Researcher: How does a binder grip strands where exposed aromatic rings sit among charges of both signs? That is the problem posed by the ribosomal processing cysteine protease Prp from Thermovirga.

The target sequence: MTNVRIYREGRKIKAIEVEGHSGYDEYGKDIVCSALSTVVQMVELGIREVLKCSGYDVKQDKERGFMGIYLLDSEDCEKAQILLETAAKSLKAIENGYGDYVKVWEVAHND

The starting nanobody: EVQLVESGGGLVQPGGSLRLSCAASGRTSSINSKGWYRQAPGKGRELVAGIRVIINIKGYADSVKGRFTISRDNAKNTLYLQMNSLRPEDTAVYYCAFDDIAISPSGAEEVDYWGQGTLVTVSS

Here is the predicted structure of the unmutated complex.
Amino acid sequence: MTNVRIYREGRKIKAIEVEGHSGYDEYGKDIVCSALSTVVQMVELGIREVLKCSGYDVKQDKERGFMGIYLLDSEDCEKAQILLETAAKSLKAIENGYGDYVKVWEVAHND
Amino acid sequence: EVQLVESGGGLVQPGGSLRLSCAASGRTSSINSKGWYRQAPGKGRELVAGIRVIINIKGYADSVKGRFTISRDNAKNTLYLQMNSLRPEDTAVYYCAFDDIAISPSGAEEVDYWGQGTLVTVSS
């Protein structure tokens, strides 16, 4: 089971995390995990190369199948929300097609 | 190496309150997740509350939302769990957990550091 966690502060997305393996692996290939990772990697690429924002961080752990992207508290790229919301919708669409292997969780901000 | 020591457990009546503390020692600069799990007799460990340090966002299990509050004191390197409106089903051993990456409801086996636990009993 791959878990996707979307962290929000109010309406704005602060982070997206993808963790775990889908269990969709008959020949050592996990196309569901690859699709989820690609969505998150596109967000990072867009923030870094297209928007050229620096107020973000990425954490990865290959052993756990983990990738997370985080908007830091420093004032930064408002347009990153377009990328993050698009990613959230894409991840939910993958969950709709592969719900036995993917679960999307909405995590509210609490200060 | 990180060492975690919980305190503050005990016997309390339904409706009462307790505050758990988790004193951390060692190098904690790489820790990105801090939280509390609990384990009732005969059950697995359940994530109760957590903080994602890098974005300072807190999360709670549905069963404790509105009753429990996680907080921290960075100067004392201490994590807290304020438990209000306690119920008999909150009876469990409560464990402090720190991880370099993430803690989650399904991820107890991947936690880097555990405390020894502190018993909370909610009973008349």

Modeller: All structures and binding changes here are predictions, not measurements. Numbering runs sequentially along each chain, with no antibody scheme. In CDR2, I54, I55 and I57 cover a patch around target Y7 and Y70, while R52 pairs with target E17. In CDR3, D99 and E110 pair with target R64, and I101 and A102 lie against target F66. Each candidate is compared with the template, our best design so far.

Researcher: What do I57->L, I101->T and E110->S together do to the strength of the complex?

Modeller: They are predicted to weaken it. L57 loses target K14, T101 trades packing on target R64 for a hydrogen bond, and S110 gives up its salt bridge there. New hydrogen bonds from CDR1 apparently don't compensate, though no single mutation can be blamed.

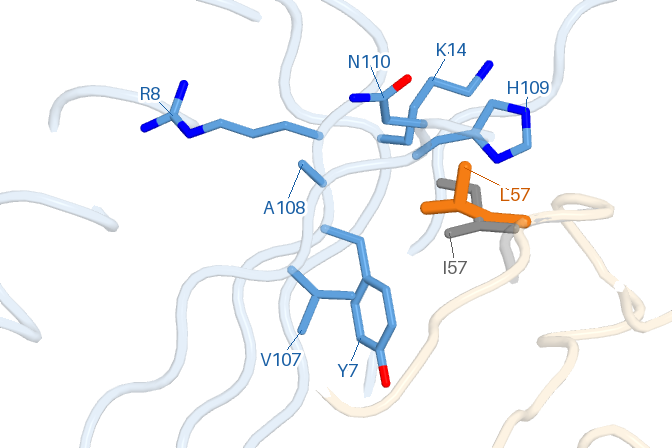
I57->L near target Y7, K14 and H109, with the old side chain gray, the new one orange and target residues blue. Throughout, dashed lines are the polar contacts of just the one model drawn; the discussion ignores those that don't recur across predictions.

Researcher: Is binding preserved with I55->F?

Modeller: No, predicted binding falls sharply. Isoleucine sits against target Y7 and Y70, whereas phenylalanine yields no reliable docking. The ring is probably too bulky for that space.

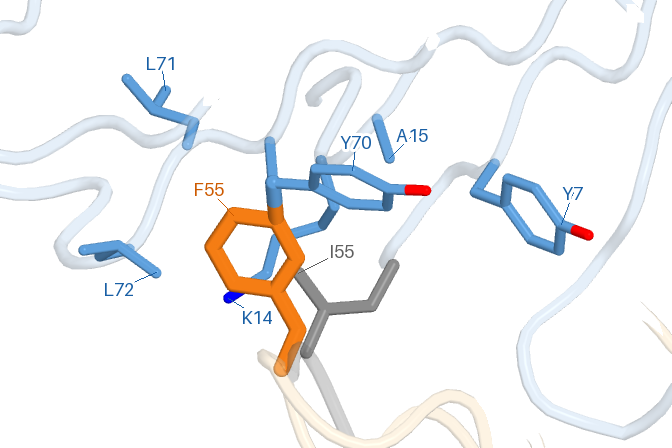
I55->F beside target Y7, K14 and Y70.

Researcher: Can you tell me whether S104->R, in CDR3, damages the interface?

Modeller: Yes, binding is expected to suffer badly. Serine only grazes target R5 and E19, and with arginine the complex becomes uncertain. A long, positive side chain may be crowded there, or repelled by R5.

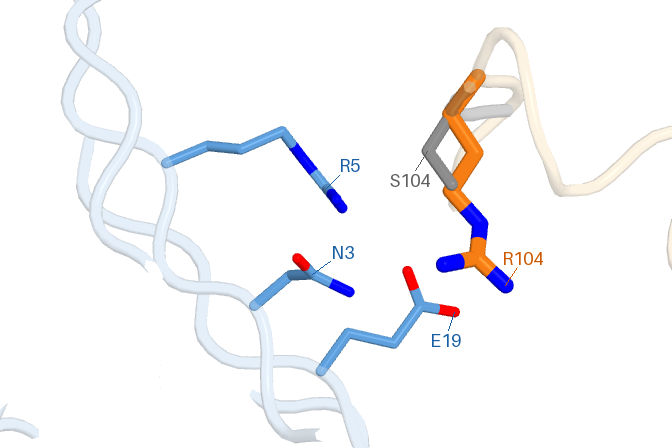
S104->R near target N3, R5 and E19.

Researcher: Claim: a candidate with D100->K, P105->E and E110->W binds about as well as the template. True or false?

Modeller: False; it is predicted to bind better, and becomes the template. W110 gives up the salt bridge but spreads against target E63 and R64, plausibly because a broad ring suits their long side chains. K100 and E105, at previously idle positions, brush target K59 and W105 respectively. Binder S104 also gains a hydrogen bond to target E19. The credit can't be divided.

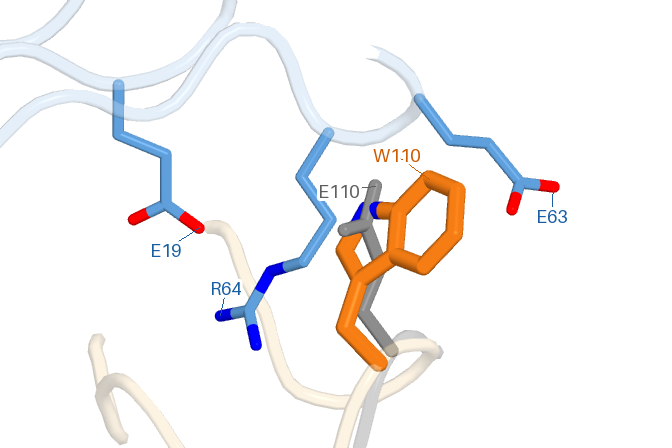
E110->W beside target E19, E63 and R64.

Researcher: Is the candidate with I55->V, I101->V and A102->V a worse binder than the template?

Modeller: Yes, far worse in the prediction. V55 keeps target Y70 but loses Y7 and K14; V101 keeps target F66 but loses D61 and R64. V102 retains alanine's contacts. The shortened side chains seem unable to span their patches.

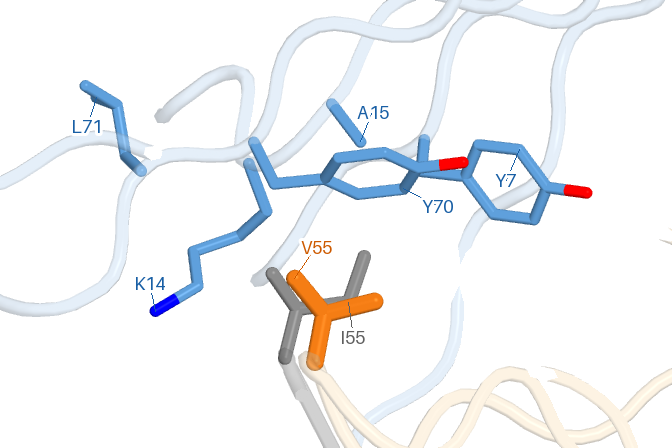
I55->V near target Y7, K14 and Y70.

Researcher: Assess whether A102->S, S104->N and E105->I are likely to gain or lose affinity.

Modeller: A large loss is predicted. S102 gains a hydrogen bond to target E19 but leaves F66. N104 loses its bond to E19 and rests on target R5, while I105 makes no lasting contact. Trading nonpolar packing for an exposed hydrogen bond may be a poor bargain.

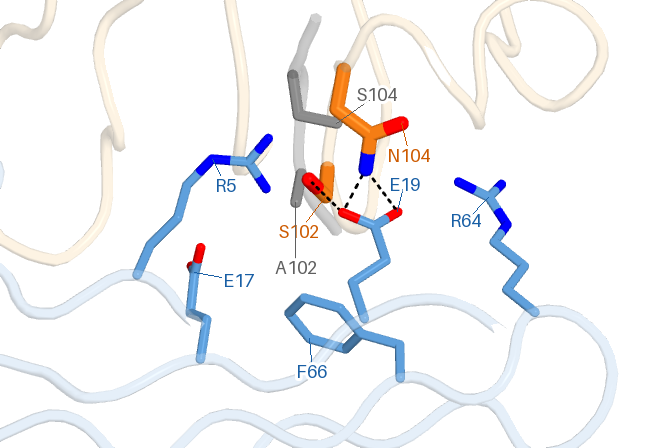
A102->S and S104->N near target R5, E19 and F66.

Researcher: How do I57->F, A102->K and E105->W affect the complex?

Modeller: They greatly weaken predicted binding. No dependable arrangement emerges, so the new contacts are unknown. All three add bulk, and crowding is plausible where I57 meets target Y7 and K14, or A102 meets target F66.

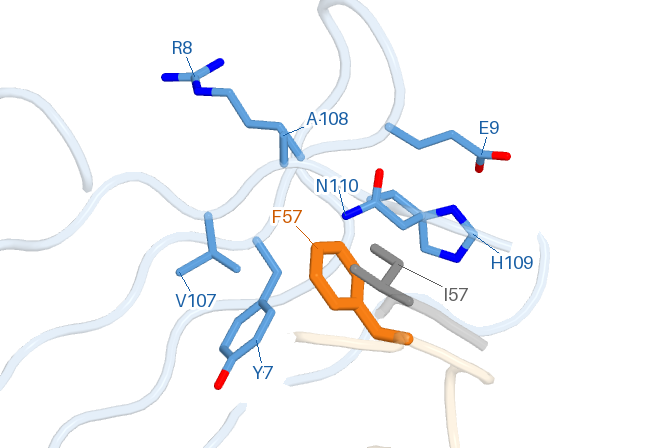
I57->F near target Y7, V107 and H109.

Researcher: Does binding survive R52->A, K100->R and A102->R?

Modeller: It is predicted to drop steeply, with no clear docking. Alanine cannot reproduce R52's salt bridge to target E17 or its hydrogen bond to Y7. R102 also brings positive charge near target R64. Either could matter, and position 100 only skims the surface in the template.

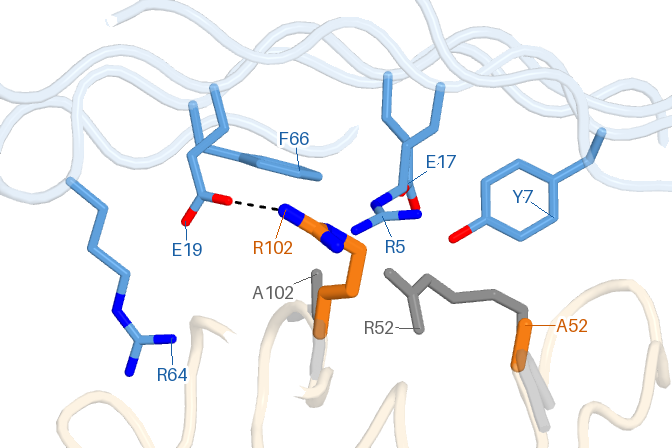
A102->R and R52->A among target Y7, E17, R64 and F66.

Researcher: Would G107->H, in CDR3, harm the interface?

Modeller: No, it is expected to benefit binding, and is carried forward. Glycine has no stable contact, and histidine just reaches target E19. Binder W110 shifts from target E63 to E19 and adds a backbone hydrogen bond to R64, while binder I54 regains target D57. The benefit may be indirect, with the loop settling differently once its flexible glycine is gone.

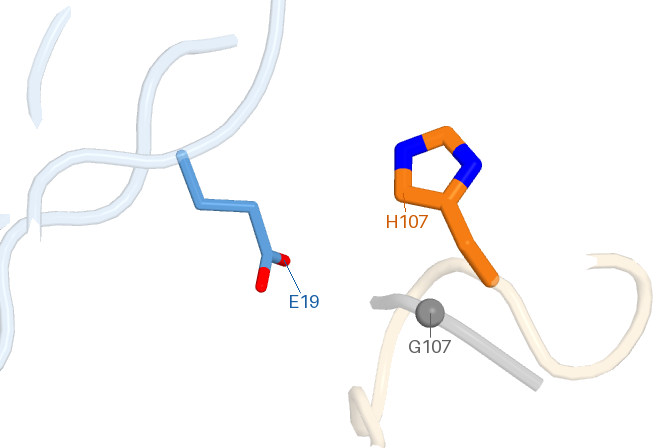
G107->H near target E19.

Researcher: True or false: K58->N, I103->L and E109->D leave binding about the same.

Modeller: False; predicted binding improves, making this the template. N58 lightly touches target N110 as well as V107 and A108, L103 still grazes target R5, and D109 stays clear. Binder E105 now rests against target W105. These small contact changes don't fully explain the gain.

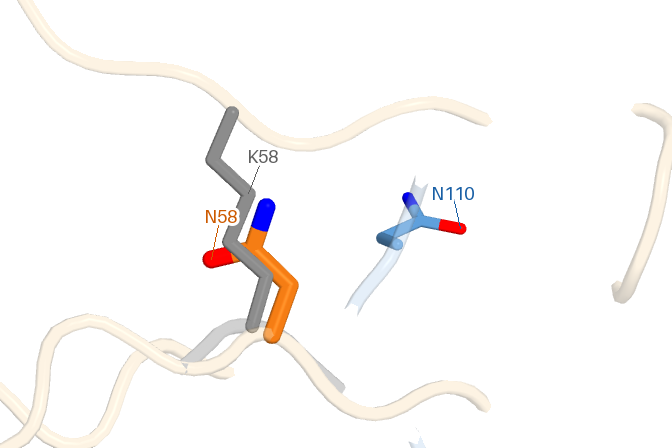
K58->N near target N110.

Researcher: Does I55->M bind worse than the template?

Modeller: Yes, much worse by prediction. Methionine keeps target Y70 but loses Y7. It is hydrophobic too, so isoleucine's branched shape appears to be what bridges the rings.

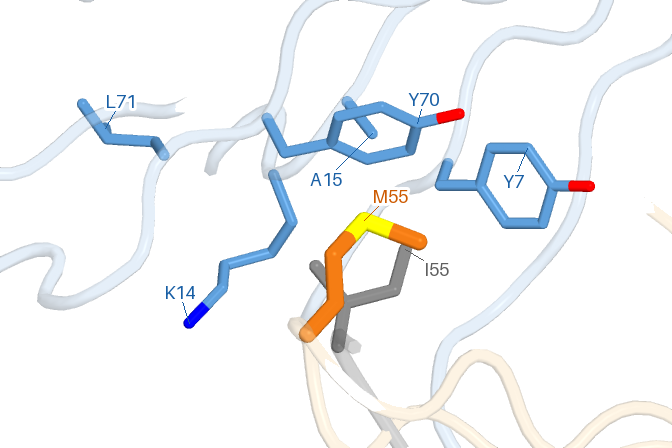
I55->M near target Y7 and Y70.

Researcher: Should I expect a gain or a loss from I54->V, E105->I and W110->R?

Modeller: A large predicted loss of affinity. V54 no longer reaches target D57. I105 forfeits the salt bridge that glutamate makes with target R5 in the template, along with its packing on target W105. R110 pairs with target E63 but leaves E19, and binder S106 loses its hydrogen bond to target N3. The new charge pair apparently cannot repay all that.

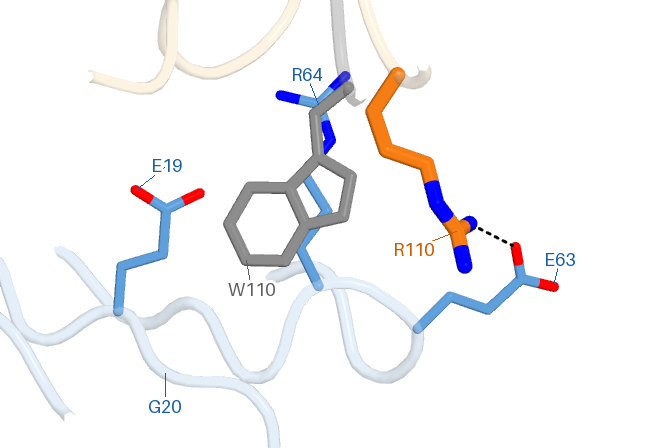
W110->R among target E19, E63 and R64.

Researcher: What do R52->G, I55->P and S106->I do to binding strength?

Modeller: They cut it heavily in the model, leaving the docking unresolved. Glycine removes the side chain that pairs with target E17, and isoleucine lacks the hydroxyl for target N3. Proline may also distort CDR2 where it covers the target's tyrosines.

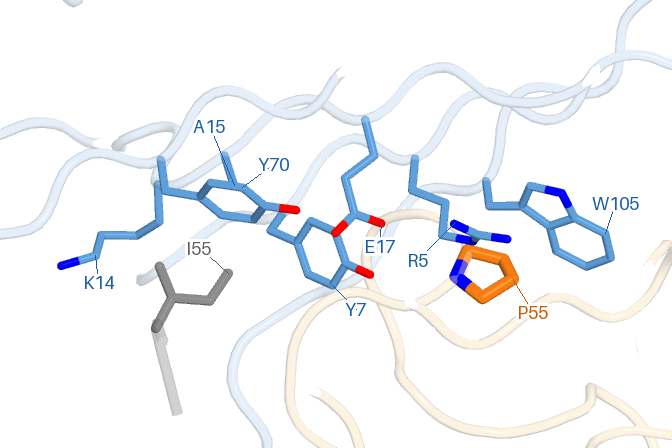
I55->P near target Y7 and Y70, with the variant laid onto the earlier design's pose.

Researcher: Is binding preserved with N32->Y, N58->W and S104->N?

Modeller: No, it is predicted to be greatly reduced, despite new contacts. Y32, in CDR1, keeps target K59, adds Y70 and hydrogen-bonds to D57. W58 meets target H109, and N104 keeps the bond to target E19. However, binder I54 loses target D57 and binder E105 loses target W105. The larger residues may displace their neighbours, but the contacts don't account for so large a drop.

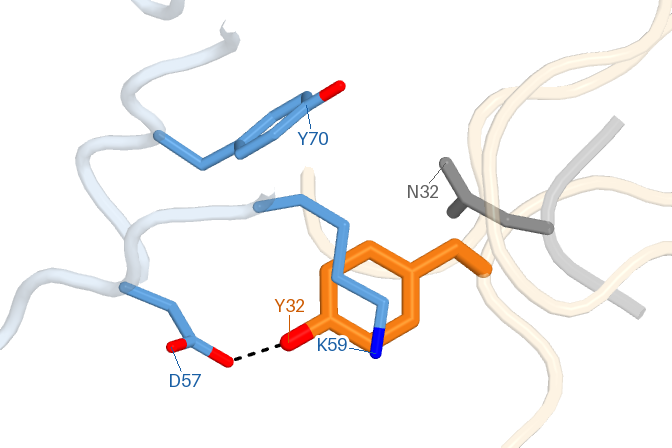
N32->Y beside target D57, K59 and Y70.

Researcher: Do I101->Y, A102->V and L103->F damage the interface?

Modeller: Yes, severe damage is predicted, and no trustworthy complex forms. In the template, I101 and A102 sit against target F66, and L103 skims target R5. Enlarging three consecutive residues probably overfills this stretch.

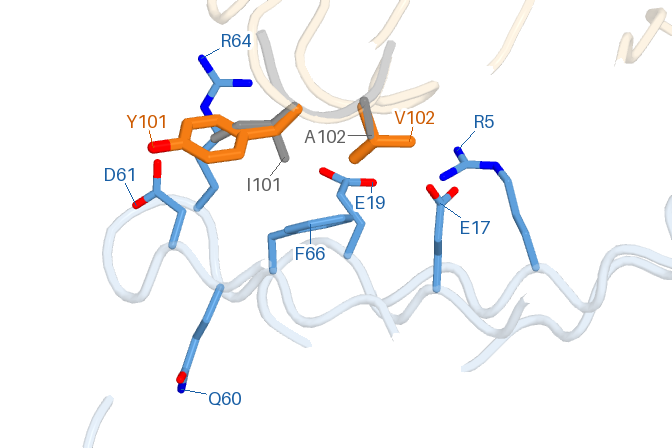
A102->V and I101->Y near target D61, R64 and F66.

Researcher: Claim: N32->W, I55->V and S104->A give a binder equal to the template. True or false?

Modeller: False; it is modelled as far weaker, with its placement uncertain. A104 cannot make serine's hydrogen bond to target E19, V55 again shortens the link between target Y7 and Y70, and W32 puts a large ring by target K59. Their effects can't be separated.

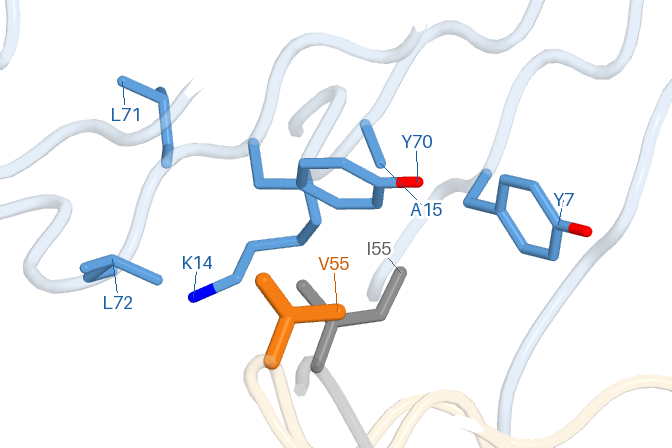
I55->V beside target Y7, A15 and Y70.

Researcher: Is D99->Y worse than the template?

Modeller: Yes, predicted binding is far worse, and no convincing docking remains. Aspartate forms a salt bridge with target R64, which neutral tyrosine cannot. Lost charge, added bulk or both may be responsible.

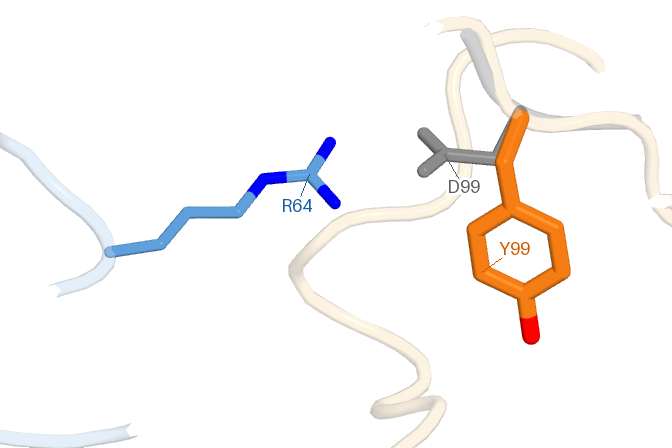
D99->Y near target R64, with the variant laid onto the earlier design's pose.

Researcher: Which design comes out best overall?

Modeller: The one carrying K58->N, D100->K, I103->L, P105->E, G107->H, E109->D and E110->W. It is predicted to bind far better than the start, with a confidently modelled interface.

Its sequence: EVQLVESGGGLVQPGGSLRLSCAASGRTSSINSKGWYRQAPGKGRELVAGIRVIININGYADSVKGRFTISRDNAKNTLYLQMNSLRPEDTAVYYCAFDKIALSESHADWVDYWGQGTLVTVSS

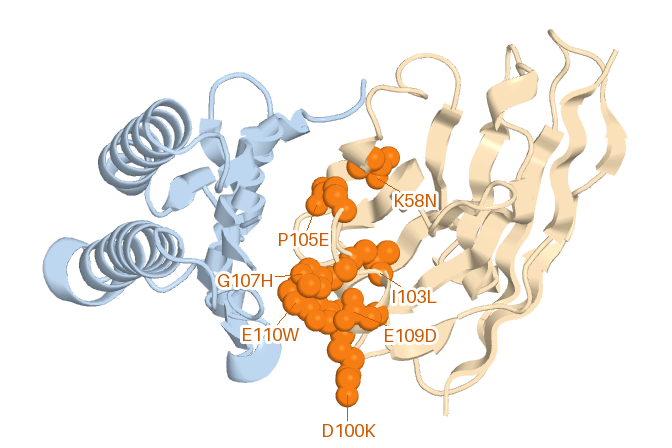
The final complex, with the target pale blue, the binder pale orange and side chains that differ from the start as orange spheres.

Researcher: What does this target want from a binder?

Modeller: The predictions favor isoleucine at binder position 55, bridging target Y7 and Y70, an acidic D99 facing target R64, and a small S104 beside target E19. Single mutations support those three, as they do histidine over glycine at 107.

With less certainty, since they change only in groups, the predictions favor I54 and I57 flanking the tyrosine patch, R52 paired with target E17, and I101 with a compact A102 on target F66. They also favor an acidic E105 by target R5 and a broad W110 against target E19 and R64.

The gains come from the rim of the interface, with the central residues left intact. The predictions argue against resizing the closely packed hydrophobic side chains, putting arginine at 104, or removing the charges at 52 and 99.